# Editing a minibinder against a phosphoglycerate mutase family protein

The target, a phosphoglycerate mutase family protein from Pentapetalae: MSPDNKLLPKRIILVRHGESEGNLDTAAYTTTPDHKIQLTDSGLLQAQEAGARLHALISSNPSSPEWRVYFYVSPYDRTRSTLREIGRSFSRRRVIGVREECRIREQDFGNFQVKERMRATKKVRERFGRFFYRFPEGESAADVFDRVSSMFHFLAYSKLSHISLSICTLNDLR

The starting design, a 63-residue minibinder: MSKKEKEKLEKLKKKVLKEYKEAKKKGKIKTFKFETLEEMMESFFYLIENGIDDYTFIFSYKA

Folding the sequences together gives this model.
Amino acid sequence: MSPDNKLLPKRIILVRHGESEGNLDTAAYTTTPDHKIQLTDSGLLQAQEAGARLHALISSNPSSPEWRVYFYVSPYDRTRSTLREIGRSFSRRRVIGVREECRIREQDFGNFQVKERMRATKKVRERFGRFFYRFPEGESAADVFDRVSSMFHFLAYSKLSHISLSICTLNDLR
Amino acid sequence: MSKKEKEKLEKLKKKVLKEYKEAKKKGKIKTFKFETLEEMMESFFYLIENGIDDYTFIFSYKA
């Protein structure tokens, strides 16, 4: 359930999923559909630790003791698992809701990615241009821009100002 | 958007990318503050163009 249009966010937080089997070994992309690639045990721990750090970050503003969060998660197993572990650090009273949102998924680089083929297509991308080059069976950055922009459309009609964007990456974890 | 504002936005986007890359190397949560939603969105999509490709959104709301 999405938040009401009149309840505007104070901070937008981007979180990269924890370490996945595909990060550890790219051969996984040749045998496992991308959306089913799982987090490693280390990735689960990274997500749990990130949850604690994000809770601390959000809580650090004493003028907003009743802060709440709304989670949007792309519909991949690794992002779902990352959110599940992050959520362990948030009490239910803090969570307005959770929504799977297809529009925020990672750029699609094609089905069953083979390392040598990926290397070749990325080389073509360098000549063609990163923004418009569309991977075979995949997306361009422009395609991602279009779908992600549509998600933010409701914010564009507001007079929202003074926005914080926080980015939490794999290398955030100790 | 005026030419001057466009130039300011381009400098902002490049600064955001540089600071993101530095924070990524150090494994730190990086917080950027923007005056407008447009500045935030333009900076975010600049990051997408230049390498950020695996993310999940969390919105934090004031009660």
């Amino acid at each position: 359930m999405s938040p009401d249009n009149k309840l505007l966010p104070k901070r937008i937080i981007l979180v990269r999923h924890g370490e996945s089997e595909g990060n550890l070994d790219t051969a996984a992309y040749t045998t496992t559909p991308d959306h089913k690639i799982q987090l490693t045990d280390s990735g689960l721990l990274q997500a749990q630790e990130a949850g604690a750090r994000l809770h601390a970050l959000i809580s650090s503003n004493p003028s907003s003791p009743e802060w709440r969060v709304y989670f949007y998660v792309s519909p991949y197993d690794r992002t779902r698992s990352t959110l599940r572990e992050i959520g362990r650090s948030f009490s239910r009273r803090r969570v307005i809701g959770v929504r799977e949102e297809c529009r925020i998924r990672e750029q699609d680089f094609g089905n069953f990615q083979v390392k040598e083929r990926m290397r070749a297509t990325k080389k073509v991308r360098e000549r063609f241009g990163r923004f418009f080059y569309r991977f075979p069976e995949g997306e361009s950055a422009a395609d991602v821009f279009d779908r992600v922009s549509s998600m933010f459309h409701f914010l564009a009609y507001s007079k929202l100002s003074h926005i914080s964007l926080s980015i939490c990456t794999l290398n955030d974890l100790r | 958007m005026s030419k001057k504002e466009k130039e300011k936005l381009e400098k902002l986007k490049k600064k955001v990318l540089k600071e993101y890359k530095e924070a990524k190397k150090k494994g730190k949560i990086k917080t950027f503050k923007f005056e407008t939603l447009e500045e935030m969105m333009e900076s975010f999509f600049y990051l997408i163009e230049n390498g950020i490709d695996d993310y999940t959104f969390i919105f934090s709301y004031k009660a």

The site spans target strands around residues 10–16 and 68–73, neighbouring loops, and helices carrying residues such as Leu54, Leu83 and Phe152. All structures and binding effects here are computed, not measured in a laboratory. Each mutant is built on the best design so far, the template, and compared with it. The first template is the starting design, which the prediction cannot place on the target with any confidence.

## 1. Leu37Asp

The predicted grip of the Leu37Asp mutant neither tightens nor loosens. The aspartate, in the binder's second helix, lies against target Lys159 and Leu160 and hydrogen-bonds to Ser161 and the nearby backbone. These polar contacts bring no advantage over a design with no settled position, and the edit is dropped.

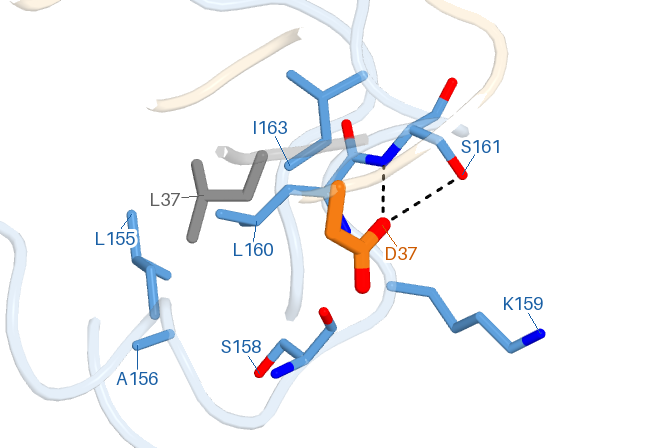
Binder Leu37Asp near target Lys159, Leu160 and Ser161, with the old side chain gray, the new one orange and target residues blue. Dashes in these pictures mark polar contacts in a single prediction; some don't hold up in repeat predictions, and the text doesn't count them.

## 2. Thr56Ile

With Thr56Ile, predicted affinity increases. There are no reliable earlier contacts to compare, but Ile56, on the binder's second strand, pairs its backbone with target Val15 and rests against Val73, Thr79, Thr82 and Leu83. Isoleucine keeps threonine's strand-friendly branching without the hydroxyl, which probably suits this largely nonpolar patch. The mutant becomes the template.

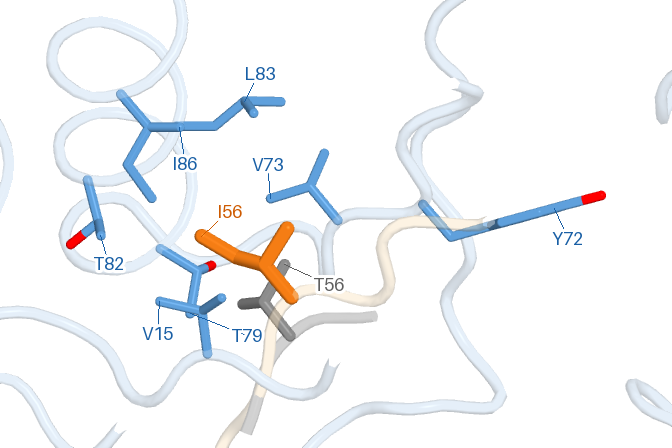
Binder Thr56Ile with target Val15, Val73, Thr79, Thr82 and Leu83.

## 3. Phe59Leu

Phe59Leu likely disfavors complex formation, according to the prediction. Further along the same strand, the phenylalanine reaches target Pro9, Ile12, Tyr72, Met151, Phe152 and Phe154. Leucine keeps the backbone pairing with target Tyr70 but loses Met151, Phe152 and Phe154, suggesting that it is too small to span the space. Phe59 stays.

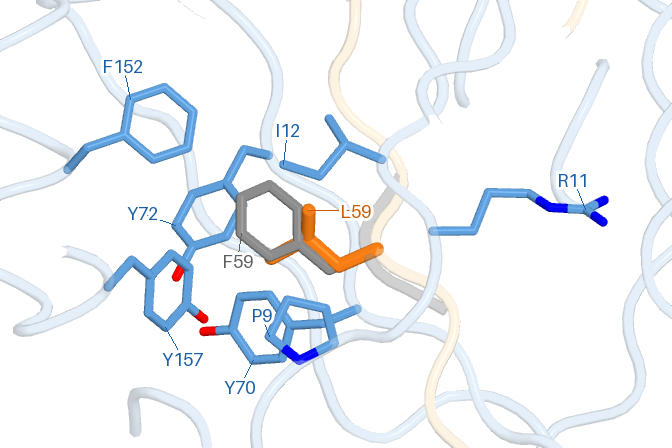
Binder Phe59Leu with target Pro9, Ile12, Tyr70, Tyr72 and Phe152.

## 4. Tyr20Ser

For Tyr20Ser, computed binding is essentially unaltered. The tyrosine, in the binder's first helix, lies on target Ile167 and Thr169, whereas serine only grazes Ile167. Backbone hydrogen bonds from binder Phe34 and Glu35 to target His162 also go. These contacts near the target's C terminus seem to contribute little, and the template stands.

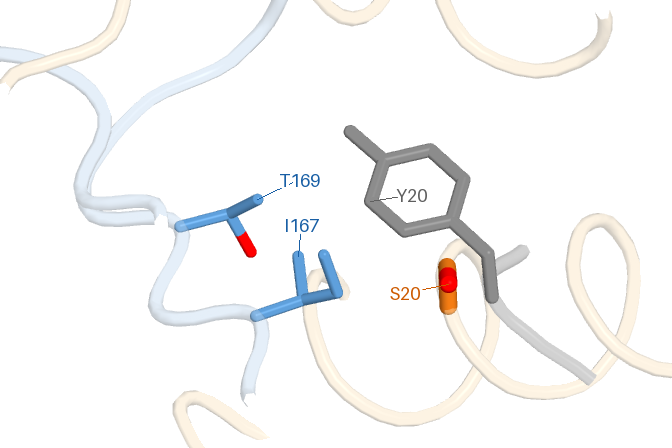
Binder Tyr20Ser beside target Ile167 and Thr169.

## 5. Thr36Asp

Relative to the template, Thr36Asp does not alter the predicted association. This binder loop residue hardly reaches target Leu160 and Ile163, and aspartate adds only a glancing approach to Ser161. The new charge finds no partner, which may explain the indifference. The edit is not kept.

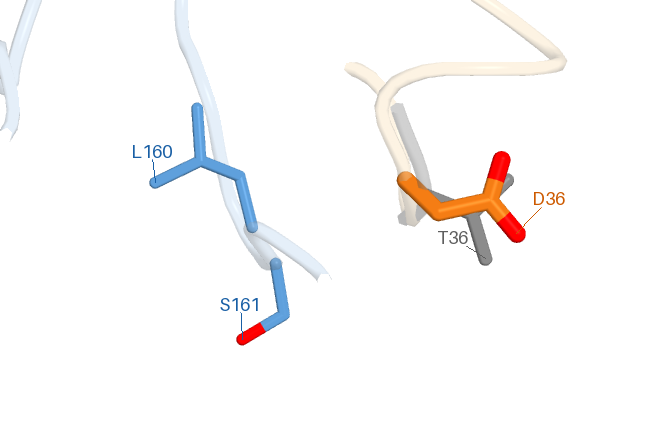
Binder Thr36Asp near target Leu160 and Ser161.

## 6. Asp54Asn + Lys62Gly

The modelled grip tightens with Asp54Asn + Lys62Gly. Both sit in binder loops flanking the second strand. Asp54 forms a salt bridge with target Arg78 but also lies close to the like charge of Glu106; neutral Asn54 has neither interaction and rests on target Leu14. At the other end, a lysine that scarcely meets the target gives way to a glycine whose backbone hydrogen-bonds to target Ser64.

Binder Tyr55 also gains backbone pairing with target Val15 and Ser74. Relieved repulsion and a better-seated strand are plausible causes, though neither edit can be credited alone. Both enter the template.

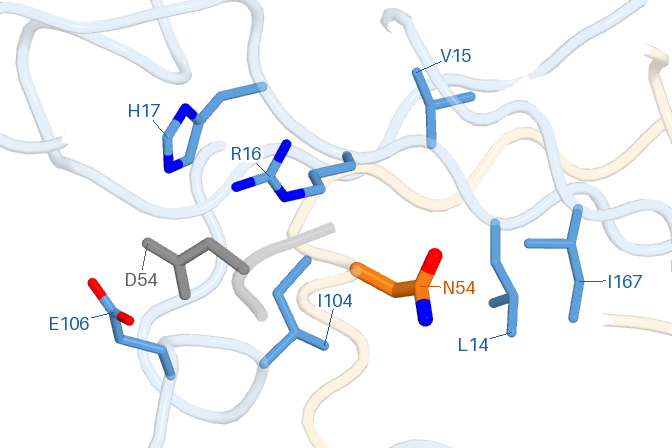
Binder Asp54Asn with target Leu14, Val15, Arg16 and Glu106.

## 7. Leu37Ala

Predicted affinity is maintained with Leu37Ala. Shortening this helix side chain removes its contact with target Leu155, while a backbone hydrogen bond to target Leu160 appears. As with the earlier aspartate, there is no sign that leucine is essential here. The template is unchanged.

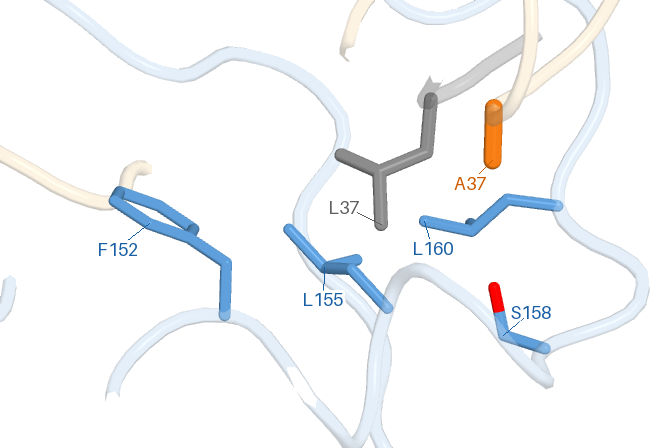
Binder Leu37Ala with target Phe152, Leu155 and Leu160.

## 8. Lys30Pro + Asp53Gly

Lys30Pro + Asp53Gly is predicted to favor complex formation. In the loop before the binder's first strand, proline retains the lysine's backbone hydrogen bond with target Ile167 and adds packing against it. Gly53, which only brushes target Arg16, removes another carboxylate from the neighbourhood of target Glu106.

Binder Leu37 and Met40 also gain contacts with target Phe152 and Leu160, respectively. A stiffer loop, less repulsion or both could be responsible. The pair is carried forward.

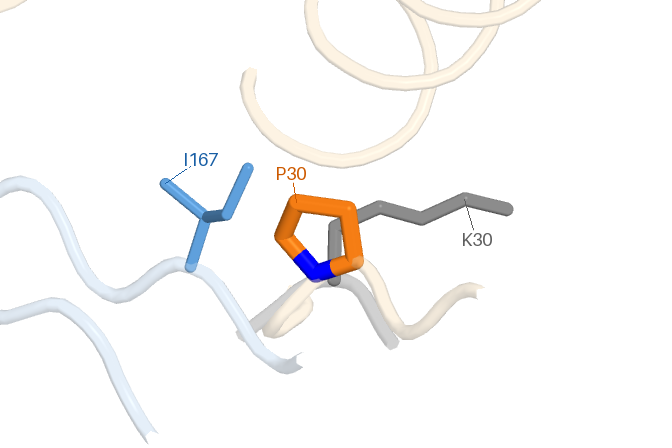
Binder Lys30Pro against target Ile167.

## 9. Ile29Leu

Ile29Leu leaves computed binding about where it was. This binder loop residue gives up target Arg53 and Leu57, keeps Cys168 and picks up Ser166. Binder Phe45 meanwhile trades target Val148 for Phe131 and Ala141. It looks like an even exchange, and Ile29 stays.

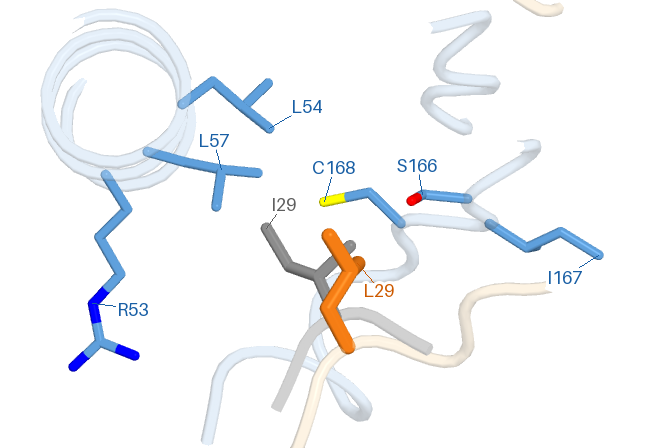
Binder Ile29Leu among target Arg53, Leu57, Ser166 and Cys168.

## 10. Glu49Tyr

Compared with the template, Glu49Tyr makes no real difference to the predicted association. The glutamate, in the binder's second helix, touches target Arg130 and Phe131, with a backbone hydrogen bond to Arg130. Tyrosine lies on Phe131 and Ala141 instead. The added nonpolar contact may simply offset the loss of Arg130, and the edit is left behind.

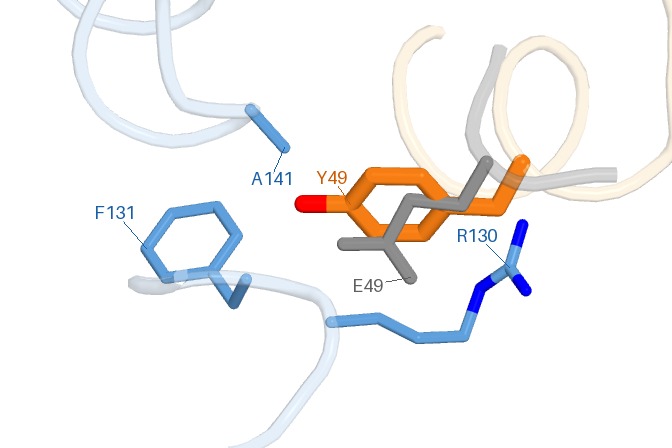
Binder Glu49Tyr with target Arg130, Phe131 and Ala141.

## 11. Thr31Ile

With Thr31Ile, the predicted grip tightens greatly. Thr31, on the binder's first strand, hydrogen-bonds to target Ser166. With isoleucine the pose shifts, and the side chain settles against target Val15, Arg53 and Leu54. Binder Gly27 now hydrogen-bonds to target Gln46, and binder Lys28 forms a salt bridge with target Glu49, while binder Tyr20 leaves target Ile167 and Thr169.

My reading is that a branched nonpolar residue can be buried between the target's strand and helix, where a hydroxyl would be costly to strip of water. This mutant is the new template.

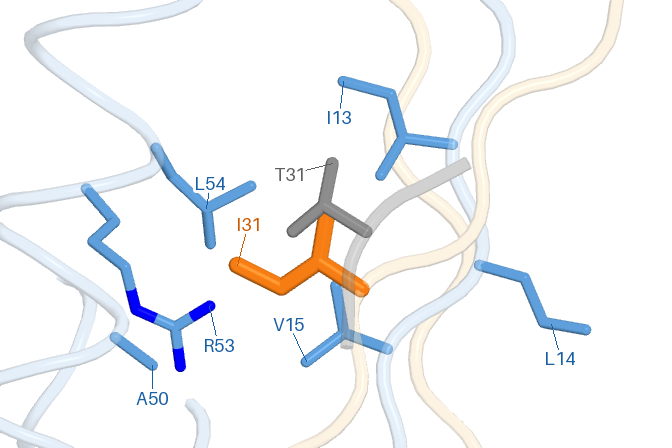
Binder Thr31Ile with target Val15, Arg53 and Leu54, the earlier binder superimposed on the new pose.

## 12. Ile29Pro + Phe57Leu

The Ile29Pro + Phe57Leu mutant maintains its predicted affinity. Ile29 now lies between target residues 16–18 and Gln46, Ala47 and Ala50, and hydrogen-bonds to Arg53 through its backbone; proline retains only Gln46. On the second strand, Leu57 keeps target Leu14 and Tyr72 but swaps Ile104, Phe152 and Leu155 for Met151. Binder Pro30 gains backbone pairing with target Arg16, yet the contacts do not really explain why such losses are tolerated. Neither edit is kept.

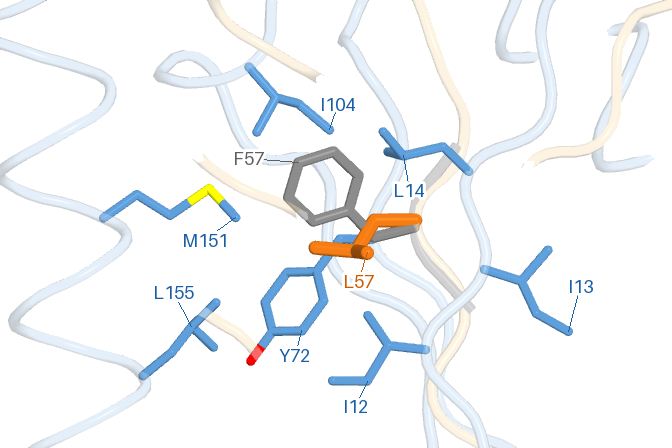
Binder Phe57Leu with target Leu14, Tyr72, Ile104, Met151 and Leu155.

## 13. Ser60Glu

In the model, Ser60Glu likely leaves complex formation unaffected. Both residues pair this end of the second strand with the backbone of target Lys10 and Arg11. Glutamate replaces serine's side-chain hydrogen bond to the Arg11 backbone with a salt bridge to that arginine. One polar interaction probably just substitutes for another, so Ser60 stays.

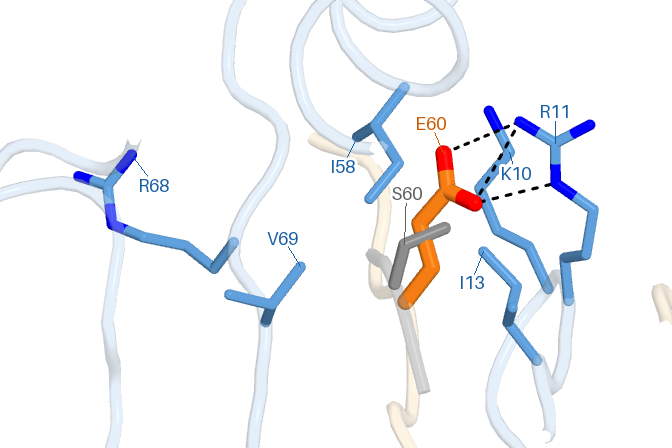
Binder Ser60Glu beside target Lys10, Arg11 and Ile58.

## 14. Phe57Leu

Computed binding is also unaltered for Phe57Leu alone. Leucine again holds target Leu14 and Tyr72, including the backbone pairing with Tyr72, while losing Ile104, Phe152 and Leu155. The ring's extra reach therefore seems dispensable here, unlike at binder position 59. The template keeps Phe57.

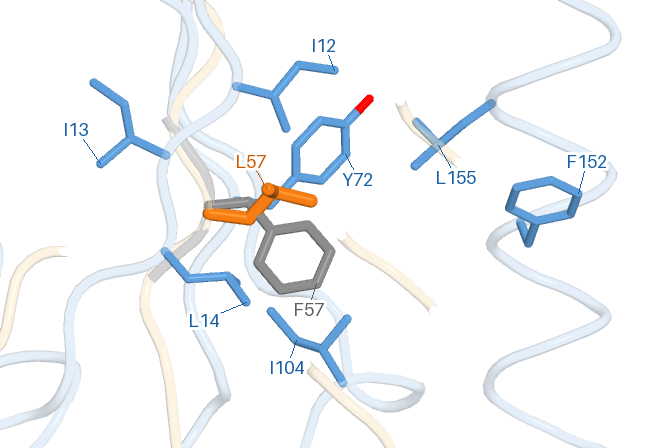
Binder Phe57Leu with target Leu14, Tyr72, Ile104, Phe152 and Leu155.

## 15. Ser60Glu + Ala63Asn

Against the template, Ser60Glu + Ala63Asn neither strengthens nor weakens the predicted association. Glu60 again forms its salt bridge with target Arg11. At the binder's C terminus, alanine skims target Ser63 and Ser64, and asparagine merely extends that light touch to Pro65 and Glu66. The tail seems too loosely engaged to matter, and both edits are dropped.

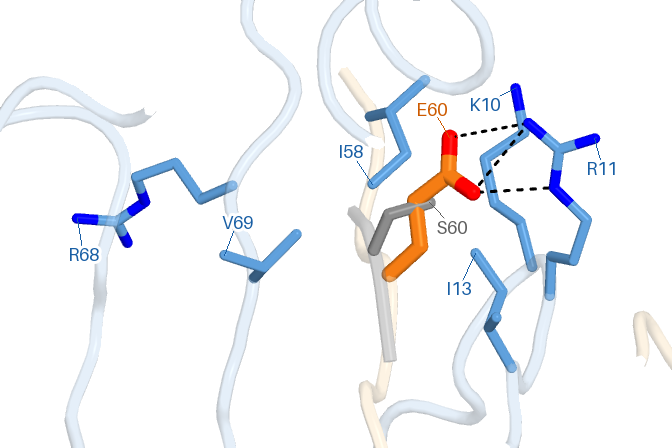
Binder Ser60Glu with target Lys10, Arg11 and Ile58.

## 16. Lys33Glu

The predicted grip holds steady with Lys33Glu. This first-strand residue moves from target Leu57 to Arg11 and Ile13, making a salt bridge with Arg11, while binder Lys28 loses its packing on target Glu49 and Arg53. As at binder position 60, pairing a charge with Arg11 gives no net gain. Lys33 stays.

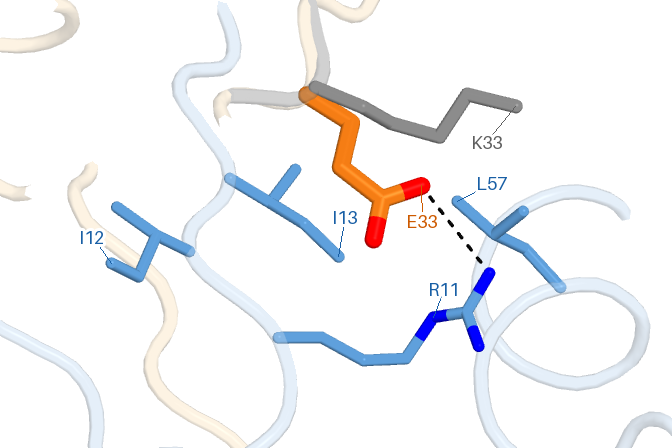
Binder Lys33Glu with target Arg11, Ile13 and Leu57.

## 17. Lys28Leu + Tyr55Trp

With Lys28Leu + Tyr55Trp, modelled affinity is maintained. Leucine in the binder loop gives up the salt bridge with target Glu49 but also removes a positive charge near Arg53, effects that may cancel. On the second strand, tryptophan reproduces tyrosine's contacts with target Leu14, Val15 and Arg16 and its backbone pairing with Ser74, so the bigger ring finds no new partner. The template stands.

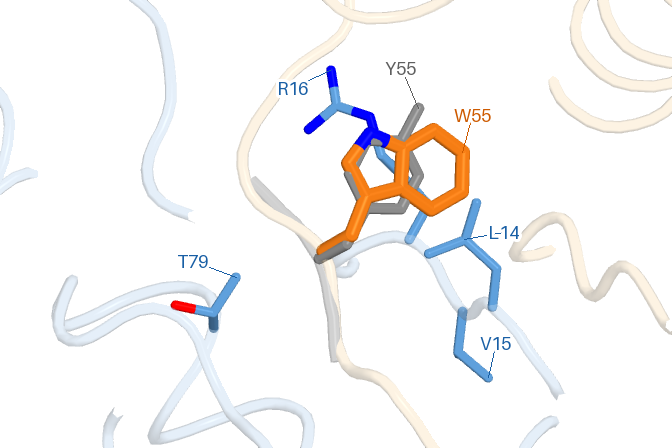
Binder Tyr55Trp against target Leu14, Val15 and Arg16.

## 18. Phe32Leu + Ile58Thr

Phe32Leu + Ile58Thr is predicted to disfavor complex formation strongly. On the binder's first strand, Leu32 keeps the backbone pairing with target Leu14 but loses the ring's packing on it. On the second, Thr58 still pairs with target Ile13 and touches Phe71, but no longer reaches Val15, Leu54 or Val69. Binder Met40 and Phe57 also lose target Phe152.

Putting a hydroxyl in this nonpolar region reverses the chemistry favored at binder positions 31 and 56. That makes Ile58Thr a reasonable suspect, but Phe32Leu could share the cost. Both are discarded.

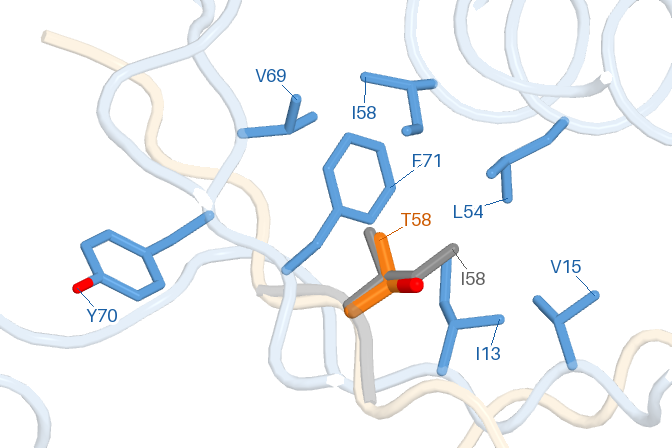
Binder Ile58Thr with target Ile13, Val15, Leu54, Val69 and Phe71.

## 19. Phe59Tyr

For Phe59Tyr, computed binding is weaker. Tyrosine keeps target Pro9, Ile12 and the backbone pairing with Tyr70, but exchanges Tyr72 and Leu160 for Leu155. Its hydroxyl gains no hydrogen bond to the target. Since leucine also fares worse, this position appears to need both phenylalanine's size and its nonpolar tip. Phe59 is retained.

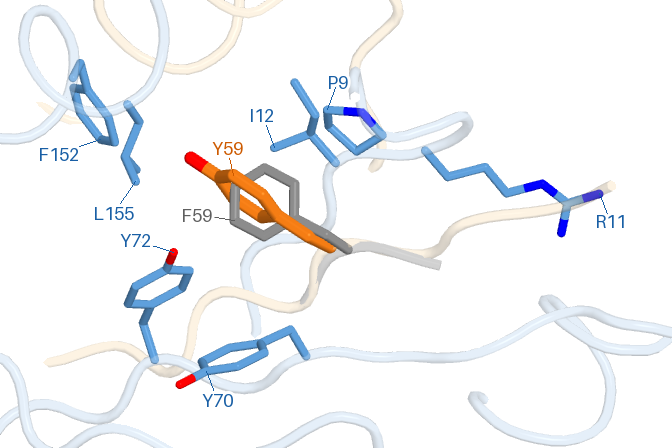
Binder Phe59Tyr with target Pro9, Ile12, Tyr70, Tyr72 and Leu155.

## The final design

The best design is mutant 11, carrying Lys30Pro + Thr31Ile + Asp53Gly + Asp54Asn + Thr56Ile + Lys62Gly. It has a confidently modelled interface and is predicted to bind far better than the starting design.

Its sequence: MSKKEKEKLEKLKKKVLKEYKEAKKKGKIPIFKFETLEEMMESFFYLIENGIGNYIFIFSYGA

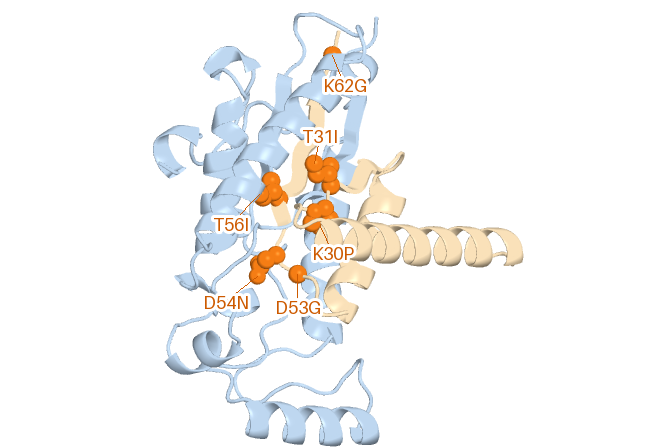
The final complex, with the target pale blue, the binder pale orange and side chains that differ from the start as orange spheres.

## What this target wants

The predictions favor a binder that pairs its strands with the target's and buries nonpolar side chains alongside them. Binder residues 32 and 34 pair with target Leu14 and Ile12, while residues 55–61 run between target segments 10–15 and 68–74. Binder Leu37, Met40, Met41 and Phe44 cover target Phe152 from the second helix.

The clearest preferences are isoleucine over threonine at binder position 31, against target Val15 and Leu54, and at 56, against target Val73 and Leu83. Binder position 59 favors phenylalanine over both leucine and tyrosine. Binder Phe32 and Ile58 are best preserved, although they are only tested together. Uncharged residues at binder positions 53 and 54 appear to suit the vicinity of target Glu106, with the caveat that those edits arrive alongside Lys30Pro and Lys62Gly.

Binder positions 29, 37 and 57 tolerate the replacements tried, and salt bridges to target Arg11 bring no predicted benefit. Above all, the predictions argue against adding hydroxyls to the nonpolar contacts of the two strands or shrinking the ring at binder position 59.